Student: The target is bacterial small ribosomal subunit protein bS16: MVIVRLARGGSKKRPFFNIHVCDSRTRRDGRFIERLGYYNPVAAGQATRLVVDLERLAFWQSNGAQLSDTVARLVKEFKAQPAAEAPAAE

The starting antibody Fv is: VH: EVQLVESGGGLVQPGGSLRLSCAASGFDIFIYWIHWVRQAPGKGLEWVASIHPLAEITSYADSVKGRFTISADTSKNTAYLQMNSLRAEDTAVYYCARTSLGVGTSDDATNALPYWGQGTLVTVSS VL: DIQMTQSPSSLSASVGDRVTITCRASQSISNFLAWYQQKPGKAPKLLIYSASSLASGVPSRFSGSRSGTDFTLTISSLQPEDFATYYCQQSYSDMTFGQGTKVEIK

Modelled complex:
């Protein structure tokens, strides 16, 4: 079964979360099929904190991948942000 | 719509305790920084405490360390500030505020506070 | 602990005046500085983030700039709704606010 889950990295005081497509039967040892993005809650300054590849996510969901609760929360919030469209043609 | 609503303020004697609530709607507090900022009557803004529930990080201003505890209940989408050993100088309006999620738009890429509640008044008086 | 020294503490101005408020950080904070407007009885409103970027819905008469550890908020032509108290805030390490600048009608 294919799942999309967070992989916690970084340190205890400076955590970093990758968004990974994984086989749920695979042992937890950092292995993953594809990285769809990341969440860095302690990113400095103007650094982007949350990145989600929505096209690749849609591909995996259409193929039966399930989202962990936390990934589902992040994706819902990512989609709820105003679309990051380039400044209007002008 | 993002909203933050503080509650639990009131009159309390020095040495007493209060718990403030910050009820959030329109977003999931589990994945955001939530802050408490206070303002004494006629004075400026003072940061009090911060929490990121997913990252399991809390931090406190020196003036409140050991007396105040910030926490979150994700199932209620609510953050809390437990205030113990209250002093007269803790008298203030207490705001909760949220940062942006940081998805690459201008407001989203900062540690600034675009979202604030309306505040709840805490009065510590003998 | 990063100190933010804001000046002046108050000023009097007329509608149409150019107003400048400064904030100095006790150490380098890069561009991690925001400006807020607060009217009596209301929560603060974000005006400027990242030292010079205008927040959504904020009039273009507001601008911010940085020179080293010195930060400036400028109101190019003061309007009646701009009479308020203004605060700077660093976000480089935890959070520190300046003491505030009250802008009053002359």
């Amino acid at each position: 079964m294919v799942i999309v889950r967070l992989a916690r990295g970084g340190s205890k005081k400076r955590p970093f979360f990758n968004i990974h497509v994984c086989d749920s039967r695979t042992r937890r040892d950092g292995r993953f099929i594809e990285r769809l993005g990341y969440y860095n809650p302690v990113a400095a300054g103007q650094a982007t904190r949350l990145v989600v590849d929505l096209e690749r996510l849609a591909f995996w969901q259409s193929n039966g991948a399930q989202l962990s609760d936390t990934v589902a929360r992040l994706v819902k919030e990512f989609k709820a942000q105003p679309a990051a469209e380039a400044p209007a043609a002008e | 719509e993002v909203q933050l609503v503080e509650s639990g303020g009131g009159l309390v004697q020095p040495g007493g305790s209060l718990r403030l609530s910050c009820a959030a709607s329109g977003f999931d507090i589990f994945i955001y920084w939530i802050h408490w900022v206070r303002q004494a009557p006629g004075k400026g803004l003072e940061w009090v405490a911060s929490i990121h529930p997913l990252a399991e990080i809390t931090s406190y201003a020196d003036s409140v360390k050991g007396r105040f505890t910030i926490s979150a209940d994700t199932s209620k989408n609510t953050a809390y500030l437990q205030m113990n050993s209250l002093r007269a100088e803790d008298t203030a309006v207490y705001y909760c505020a949220r940062t942006s999620l940081g998805v690459g738009t201008s407001d989203d890429a900062t540690n600034a506070l675009p979202y604030w509640g309306q505040g709840t008044l805490v009065t510590v008086s003998s | 602990d990063i100190q933010m020294t804001q000046s002046p503490s108050s000023l009097s101005a007329s509608v149409g005046d150019r107003v400048t408020i400064t904030c100095r950080a006790s150490q380098s904070i890069s561009n991690f500085l925001a400006w807020y407007q607060q009217k009596p009885g209301k929560a603060p409103k974000l005006l400027i983030y990242s030292a010079s970027s205008l927040a959504s819905g904020v009039p273009s008469r507001f601008s911010g700039s940085r020179s080293g550890t010195d930060f400036t908020l400028t109101i190019s032509s003061l309007q009646p709704e701009d009479f308020a108290t203004y605060y700077c805030q660093q976000s480089y390490s935890d959070m520190t606010f300046g003491q505030g600048t009250k802008v009053e009608i002359k």

Every structure here, and every gain, loss or tie in binding, is computed rather than measured.

The first mutation is H:A55G, numbering sequentially along each chain. In CDR-H2, H:Ala55 rests against target Pro41, and its backbone hydrogen-bonds to target Arg8. True or false: this mutant is predicted to bind less tightly than the starting design.

Tutor: False; predicted binding is roughly equal. Glycine gives up the Pro41 contact but keeps the backbone bond, so the methyl group seems to add little. The starting sequence remains the working design.

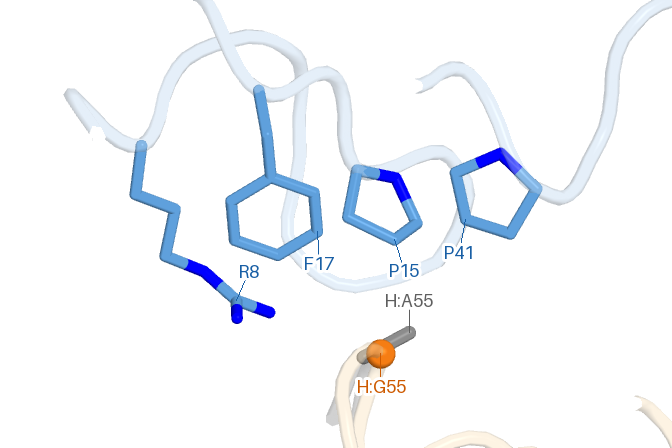
H:A55G near target Arg8, Pro15, Phe17 and Pro41, with the old side chain gray, the new one orange and target residues blue. Each close-up shows one of several predicted models, with close polar atoms joined by dashes; the description keeps to bonds found in a majority of the models.

Student: In CDR-H3, H:Leu101 lies against target Tyr39 and Glu77, H:Gly102 bonds backbone to backbone with target Arg49, and H:Gly104 grazes target Thr48. Would H:L101Y+G102Q+G104T tighten or loosen the grip?

Tutor: Loosen it, by prediction. The mutant has no reliable placement, so its contacts are unknown. Three larger side chains may crowd a loop that runs close to the target, but the blame cannot be divided.

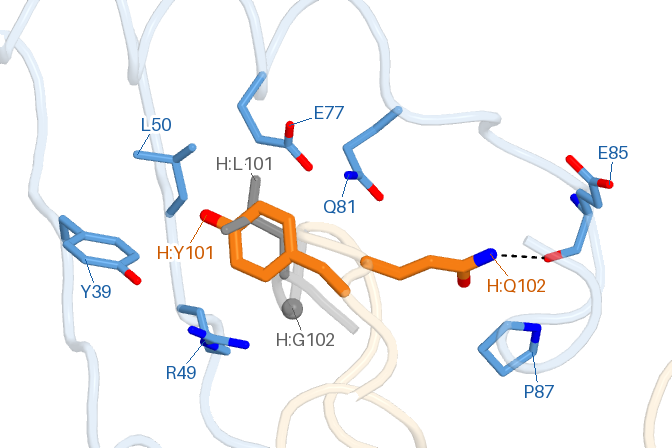
H:L101Y and H:G102Q with target Tyr39, Arg49, Leu50, Glu77 and Gln81.

Student: H:Phe30 in CDR-H1 touches target Thr70, H:Leu101 meets target Tyr39 and Glu77, and H:Thr105 in CDR-H3 has no lasting contact. Say what H:F30H+L101F+T105K does to the interaction.

Tutor: It loosens the modelled interaction, and no trustworthy pose emerges. Reshaping two hydrophobic contacts could be responsible, as could the added positive charge.

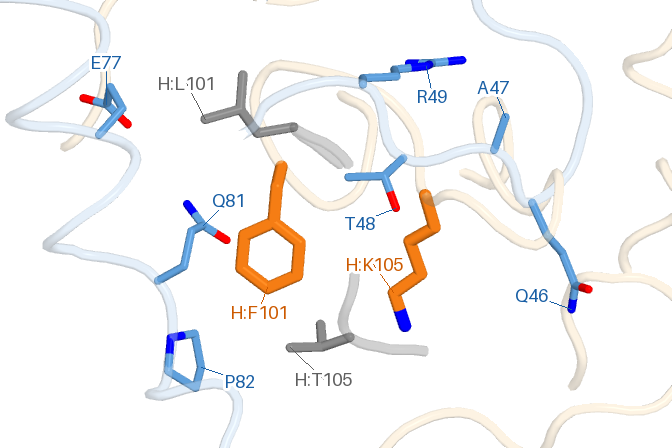
H:L101F and H:T105K, laid onto the earlier design's pose, with target Gln46, Arg49, Glu77 and Gln81.

Student: H:Ile31 in CDR-H1 nestles against target Arg73, Leu74 and Glu77, with a backbone hydrogen bond to target Tyr39. How does H:I31W change affinity?

Tutor: It probably lowers it, according to the prediction. The new contacts are uncertain, but tryptophan's double ring may be too bulky for this spot on the target helix.

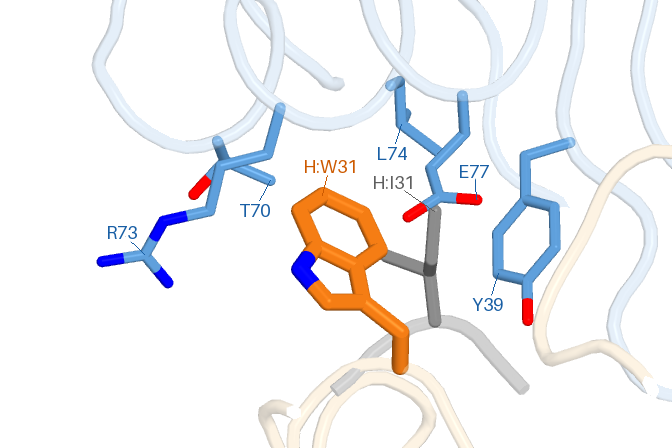
H:I31W with target Tyr39, Thr70, Arg73, Leu74 and Glu77.

Student: H:Ile57 in CDR-H2 leans on target Pro15. Describe how the H:I57Y mutant binds compared with the working design.

Tutor: It is predicted to bind about as well, and is not kept. Tyrosine lies against target Lys13 instead. Among other shifts, H:Ala55 picks up Pro15 and H:Thr110 gains a backbone hydrogen bond to target Arg49, so the exchanges may simply balance.

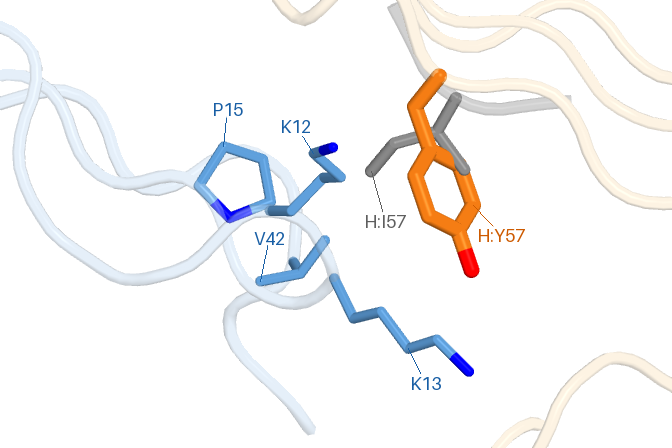
H:I57Y with target Lys12, Lys13, Pro15 and Val42.

Student: H:Ile31 contacts target Tyr39, Arg73, Leu74 and Glu77, H:Thr105 has no steady partner, and H:Asn111 in CDR-H3 hydrogen-bonds to target Arg49. Is H:I31T+T105P+N111D expected to enhance or reduce affinity?

Tutor: It is expected to enhance it greatly, and this becomes the working design. H:Thr31 keeps the backbone bond to Tyr39 but packs only against Leu74, while H:Pro105 and H:Asp111 make no stable contact. H:Thr110 now meets target Arg49, H:Asp28 shifts its packing from target Arg73 to Glu77, and H:Leu101 trades target Tyr39 for Gln81.

These contacts do not explain so large a gain. Proline may stiffen CDR-H3, and aspartate may suit the positive charge of Arg49, but no single mutation can take the credit.

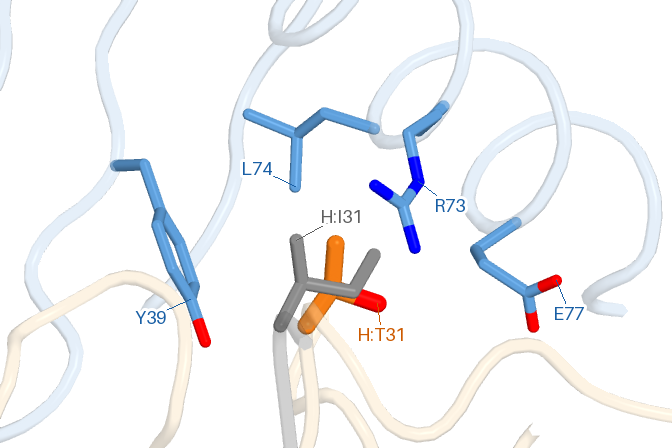
H:I31T with target Tyr39, Arg73, Leu74 and Glu77.

Student: H:Asp28 in CDR-H1 forms a salt bridge with target Arg73, and meets target Glu77 through packing and a backbone hydrogen bond. H:Phe30 covers target Thr70 and Arg73, and H:Gly104 has no regular contact. True or false: H:D28G+F30P+G104R is predicted to bind less tightly than the working design.

Tutor: True, the predicted binding is much less tight, with no dependable pose. Removing both the acid and the aromatic ring plausibly undoes the hold on the helix, though the new arginine could also contribute.

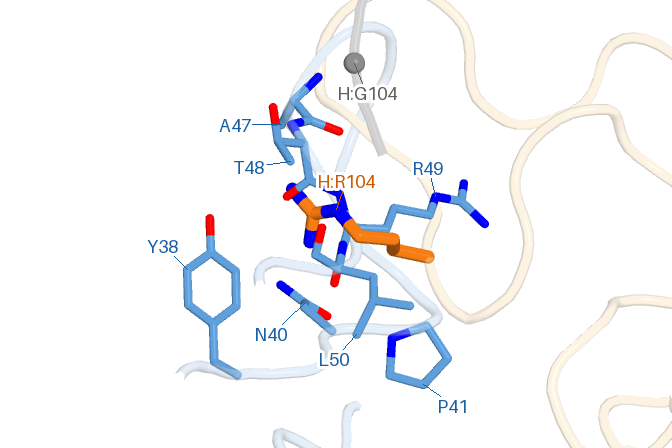
H:G104R, laid onto the earlier design's pose, with target Asn40, Thr48, Arg49 and Leu50.

Student: Would H:F30L, replacing only the ring that lies on target Thr70 and Arg73, tighten or loosen the grip?

Tutor: Loosen it sharply, in the model. Leucine's position is unresolved. It is still hydrophobic, so the ring's shape probably matters, perhaps as a flat face against the helix.

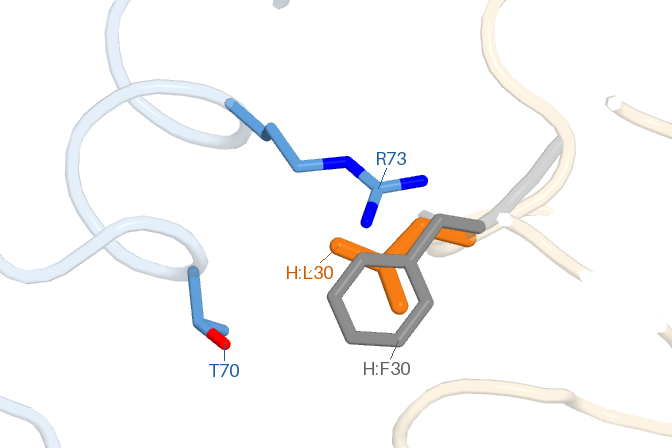
H:F30L with target Thr70 and Arg73.

Student: H:Asp107 in CDR-H3 only brushes target Gln81. Say what H:D107N does to the interaction.

Tutor: It greatly loosens the predicted interaction and leaves the pose uncertain. So faint a contact does not account for that. Asparagine is similar in size but neutral, which suggests that the charge supports the loop's shape or attracts basic target residues.

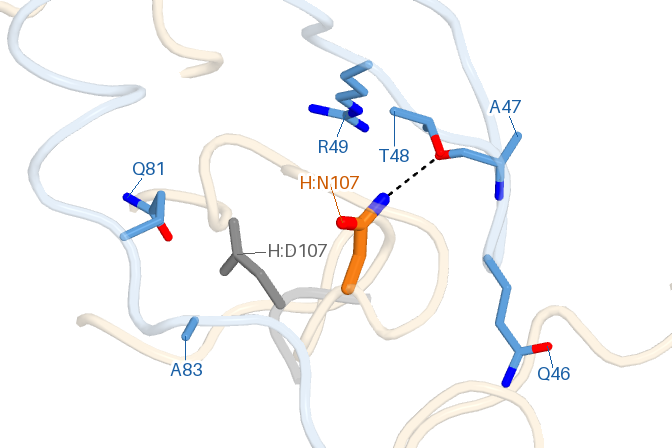
H:D107N with target Gln46, Thr48, Arg49, Gln81 and Ala83.

Student: H:Asp28 pairs with target Arg73 and also contacts target Glu77. How does H:D28K change affinity?

Tutor: It probably lowers it, and the computed drop is large. No reliable structure shows the lysine, but putting a positive charge opposite Arg73 would be expected to turn attraction into repulsion.

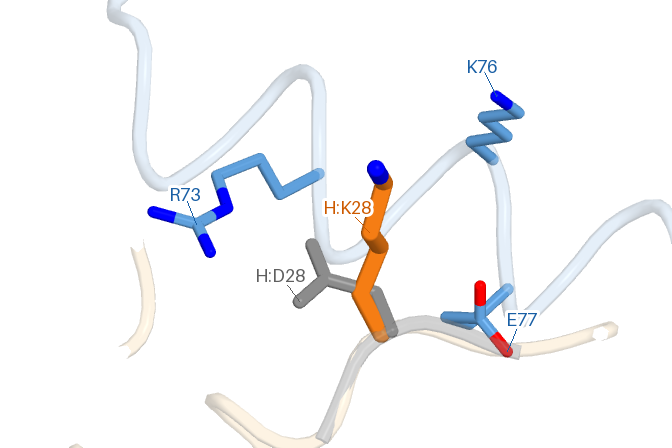
H:D28K, laid onto the earlier design's pose, with target Arg73, Lys76 and Glu77.

Student: H:Leu101 now sits among target Leu50, Glu77 and Gln81. Describe how the H:L101Y mutant binds compared with the working design.

Tutor: It is predicted to bind far more weakly, and cannot be placed with confidence. Leucine fits between a target strand and helix, where a longer, rigid ring with a polar tip may lack room.

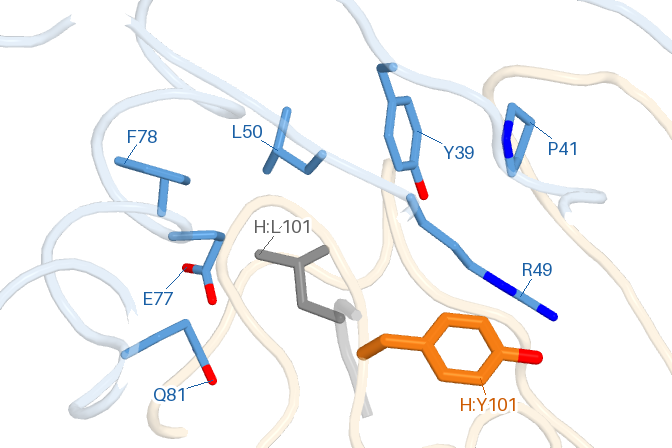
H:L101Y, laid onto the earlier design's pose, with target Tyr39, Leu50, Glu77, Phe78 and Gln81.

Student: H:L101A shortens that same side chain beside target Leu50, Glu77 and Gln81. Is it expected to enhance or reduce affinity?

Tutor: It is expected to reduce it severely, again without a clear pose. Alanine probably leaves the space unfilled. With tyrosine also unfavorable, the site appears to need a hydrophobic side chain of about leucine's size.

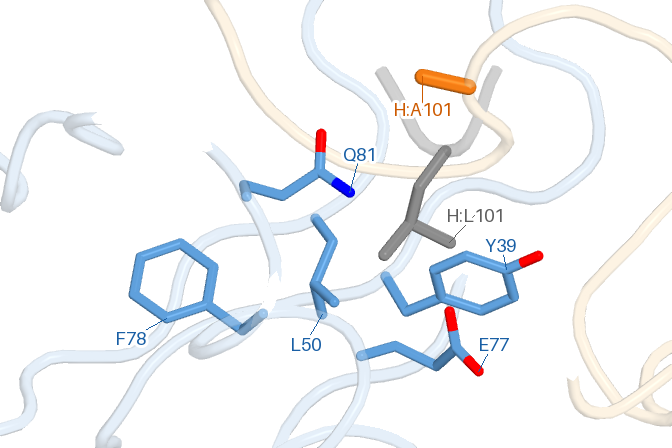
H:L101A with target Tyr39, Leu50, Glu77, Phe78 and Gln81.

Student: H:F30I puts a branched side chain where phenylalanine meets target Thr70 and Arg73. True or false: this mutant is predicted to bind less tightly than the working design.

Tutor: True, and by a wide computed margin. Its contacts are unsettled, but like leucine, isoleucine seems unable to stand in for the flat ring.

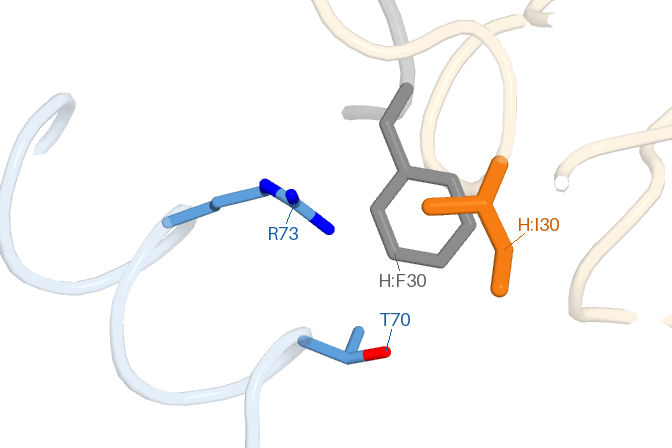
H:F30I with target Thr70 and Arg73.

Student: H:Ser106 in CDR-H3 makes glancing contact with target Ala83. Would H:S106G tighten or loosen the grip?

Tutor: Tighten it, by prediction, so the mutation joins the working design. Glycine has no persistent contact itself, but neighboring H:Asp107 now settles against target Gln81. Glycine's backbone freedom may let the loop turn more comfortably after H:Pro105.

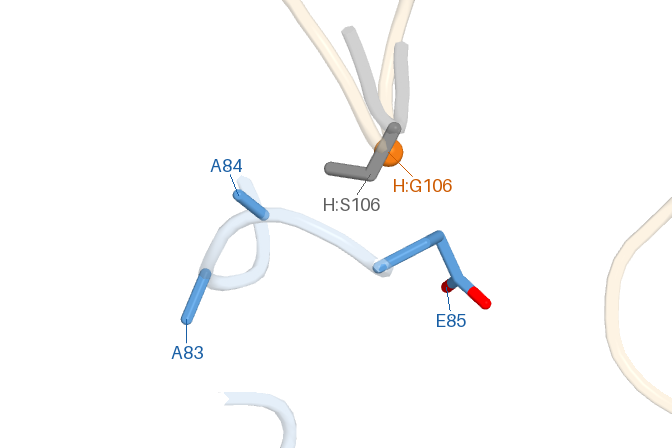
H:S106G with target Ala83, Ala84 and Glu85.

Student: H:Phe30 touches target Thr70 and Arg73, H:Ile57 touches target Pro15, and H:Leu101 touches target Leu50, Glu77 and Gln81. Say what H:F30W+I57W+L101Y does to the interaction.

Tutor: It loosens the modelled interaction a great deal, leaving no credible pose. H:L101Y was already very costly alone and may be explanation enough, so this says little about either tryptophan.

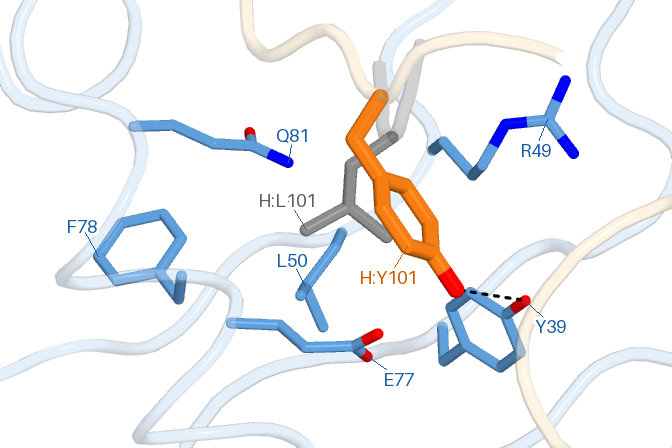
H:L101Y with target Tyr39, Arg49, Leu50, Glu77, Phe78 and Gln81.

Student: With H:Gly106 in place, H:Phe30 still lies against target Thr70 and Arg73. How does H:F30I change affinity in this background?

Tutor: It probably lowers it, steeply in the prediction. This time the contacts can be read: isoleucine keeps Arg73 but loses Thr70. New packing of H:Asp28 on target Arg73 and H:Leu101 on target Tyr39 does not compensate. Phenylalanine's reach may be part of its advantage.

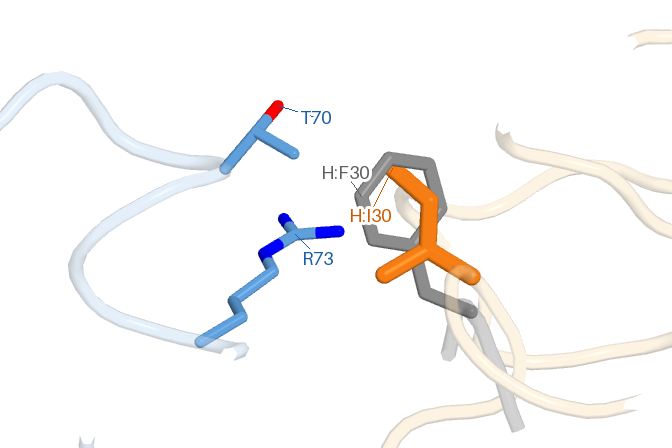
H:F30I beside target Thr70 and Arg73.

Student: H:Thr31 touches target Leu74, and its backbone hydrogen-bonds to target Tyr39. Describe how the H:T31F mutant binds compared with the working design.

Tutor: It is predicted to bind more tightly, and it is carried forward. Phenylalanine keeps the backbone bond and spreads across target Thr70, Arg73, Leu74 and Glu77. H:Leu101 regains target Tyr39, while H:Phe30 lets go of Arg73. A single ring seems to cover this helix face better than threonine, without the bulk of tryptophan, although tryptophan was tried in a different background.

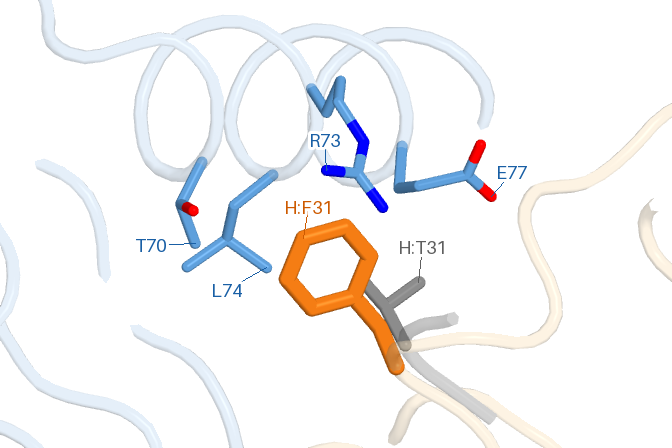
H:T31F with target Thr70, Arg73, Leu74 and Glu77.

Student: Which design comes out best overall?

Tutor: The one carrying H:I31F+T105P+S106G+N111D relative to the start. It is predicted to bind far better than the starting design, with a confidently modelled interface. Its sequence is: VH: EVQLVESGGGLVQPGGSLRLSCAASGFDIFFYWIHWVRQAPGKGLEWVASIHPLAEITSYADSVKGRFTISADTSKNTAYLQMNSLRAEDTAVYYCARTSLGVGPGDDATDALPYWGQGTLVTVSS VL: DIQMTQSPSSLSASVGDRVTITCRASQSISNFLAWYQQKPGKAPKLLIYSASSLASGVPSRFSGSRSGTDFTLTISSLQPEDFATYYCQQSYSDMTFGQGTKVEIK

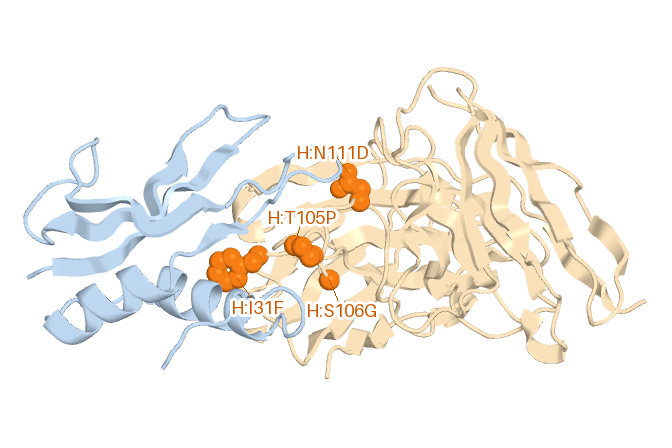
The whole final complex, with the target pale blue, the binder pale orange and the side chains that differ from the start as orange spheres.

Student: What does this target want from a binder?

Tutor: Along the target helix, the predictions favor an acid at H:28 to pair with Arg73, phenylalanine at H:31 to cover the surface around Leu74, and H:Tyr32 hydrogen-bonding to Glu77. They also favor phenylalanine at H:30, though that evidence predates H:Phe31 and it is not among the main final contacts.

Between target strand and helix, they favor medium-sized hydrophobic side chains: H:Leu101, and H:Val103 against target Leu50, Phe78 and Gln81. H:Gly102 pairs its backbone with target Arg49 and Leu50. Further along CDR-H3, they favor glycine at H:106 and aspartate at H:107. H:Asp111 forms a salt bridge with target Arg49 in the final model, but neither it nor H:Pro105 was tried alone.

Other contacts were never varied: H:Trp33 and H:His52 around target Pro41, H:Leu54 on target Leu6, Phe17 and Tyr39, and L:Phe32 on target Ala44 and Gly45. H:55 and H:57 each tolerate the one substitution tried alone.

The predictions argue against a positive charge at H:28, leucine or isoleucine at H:30, tryptophan at H:31, either alanine or tyrosine at H:101, and neutralizing H:Asp107.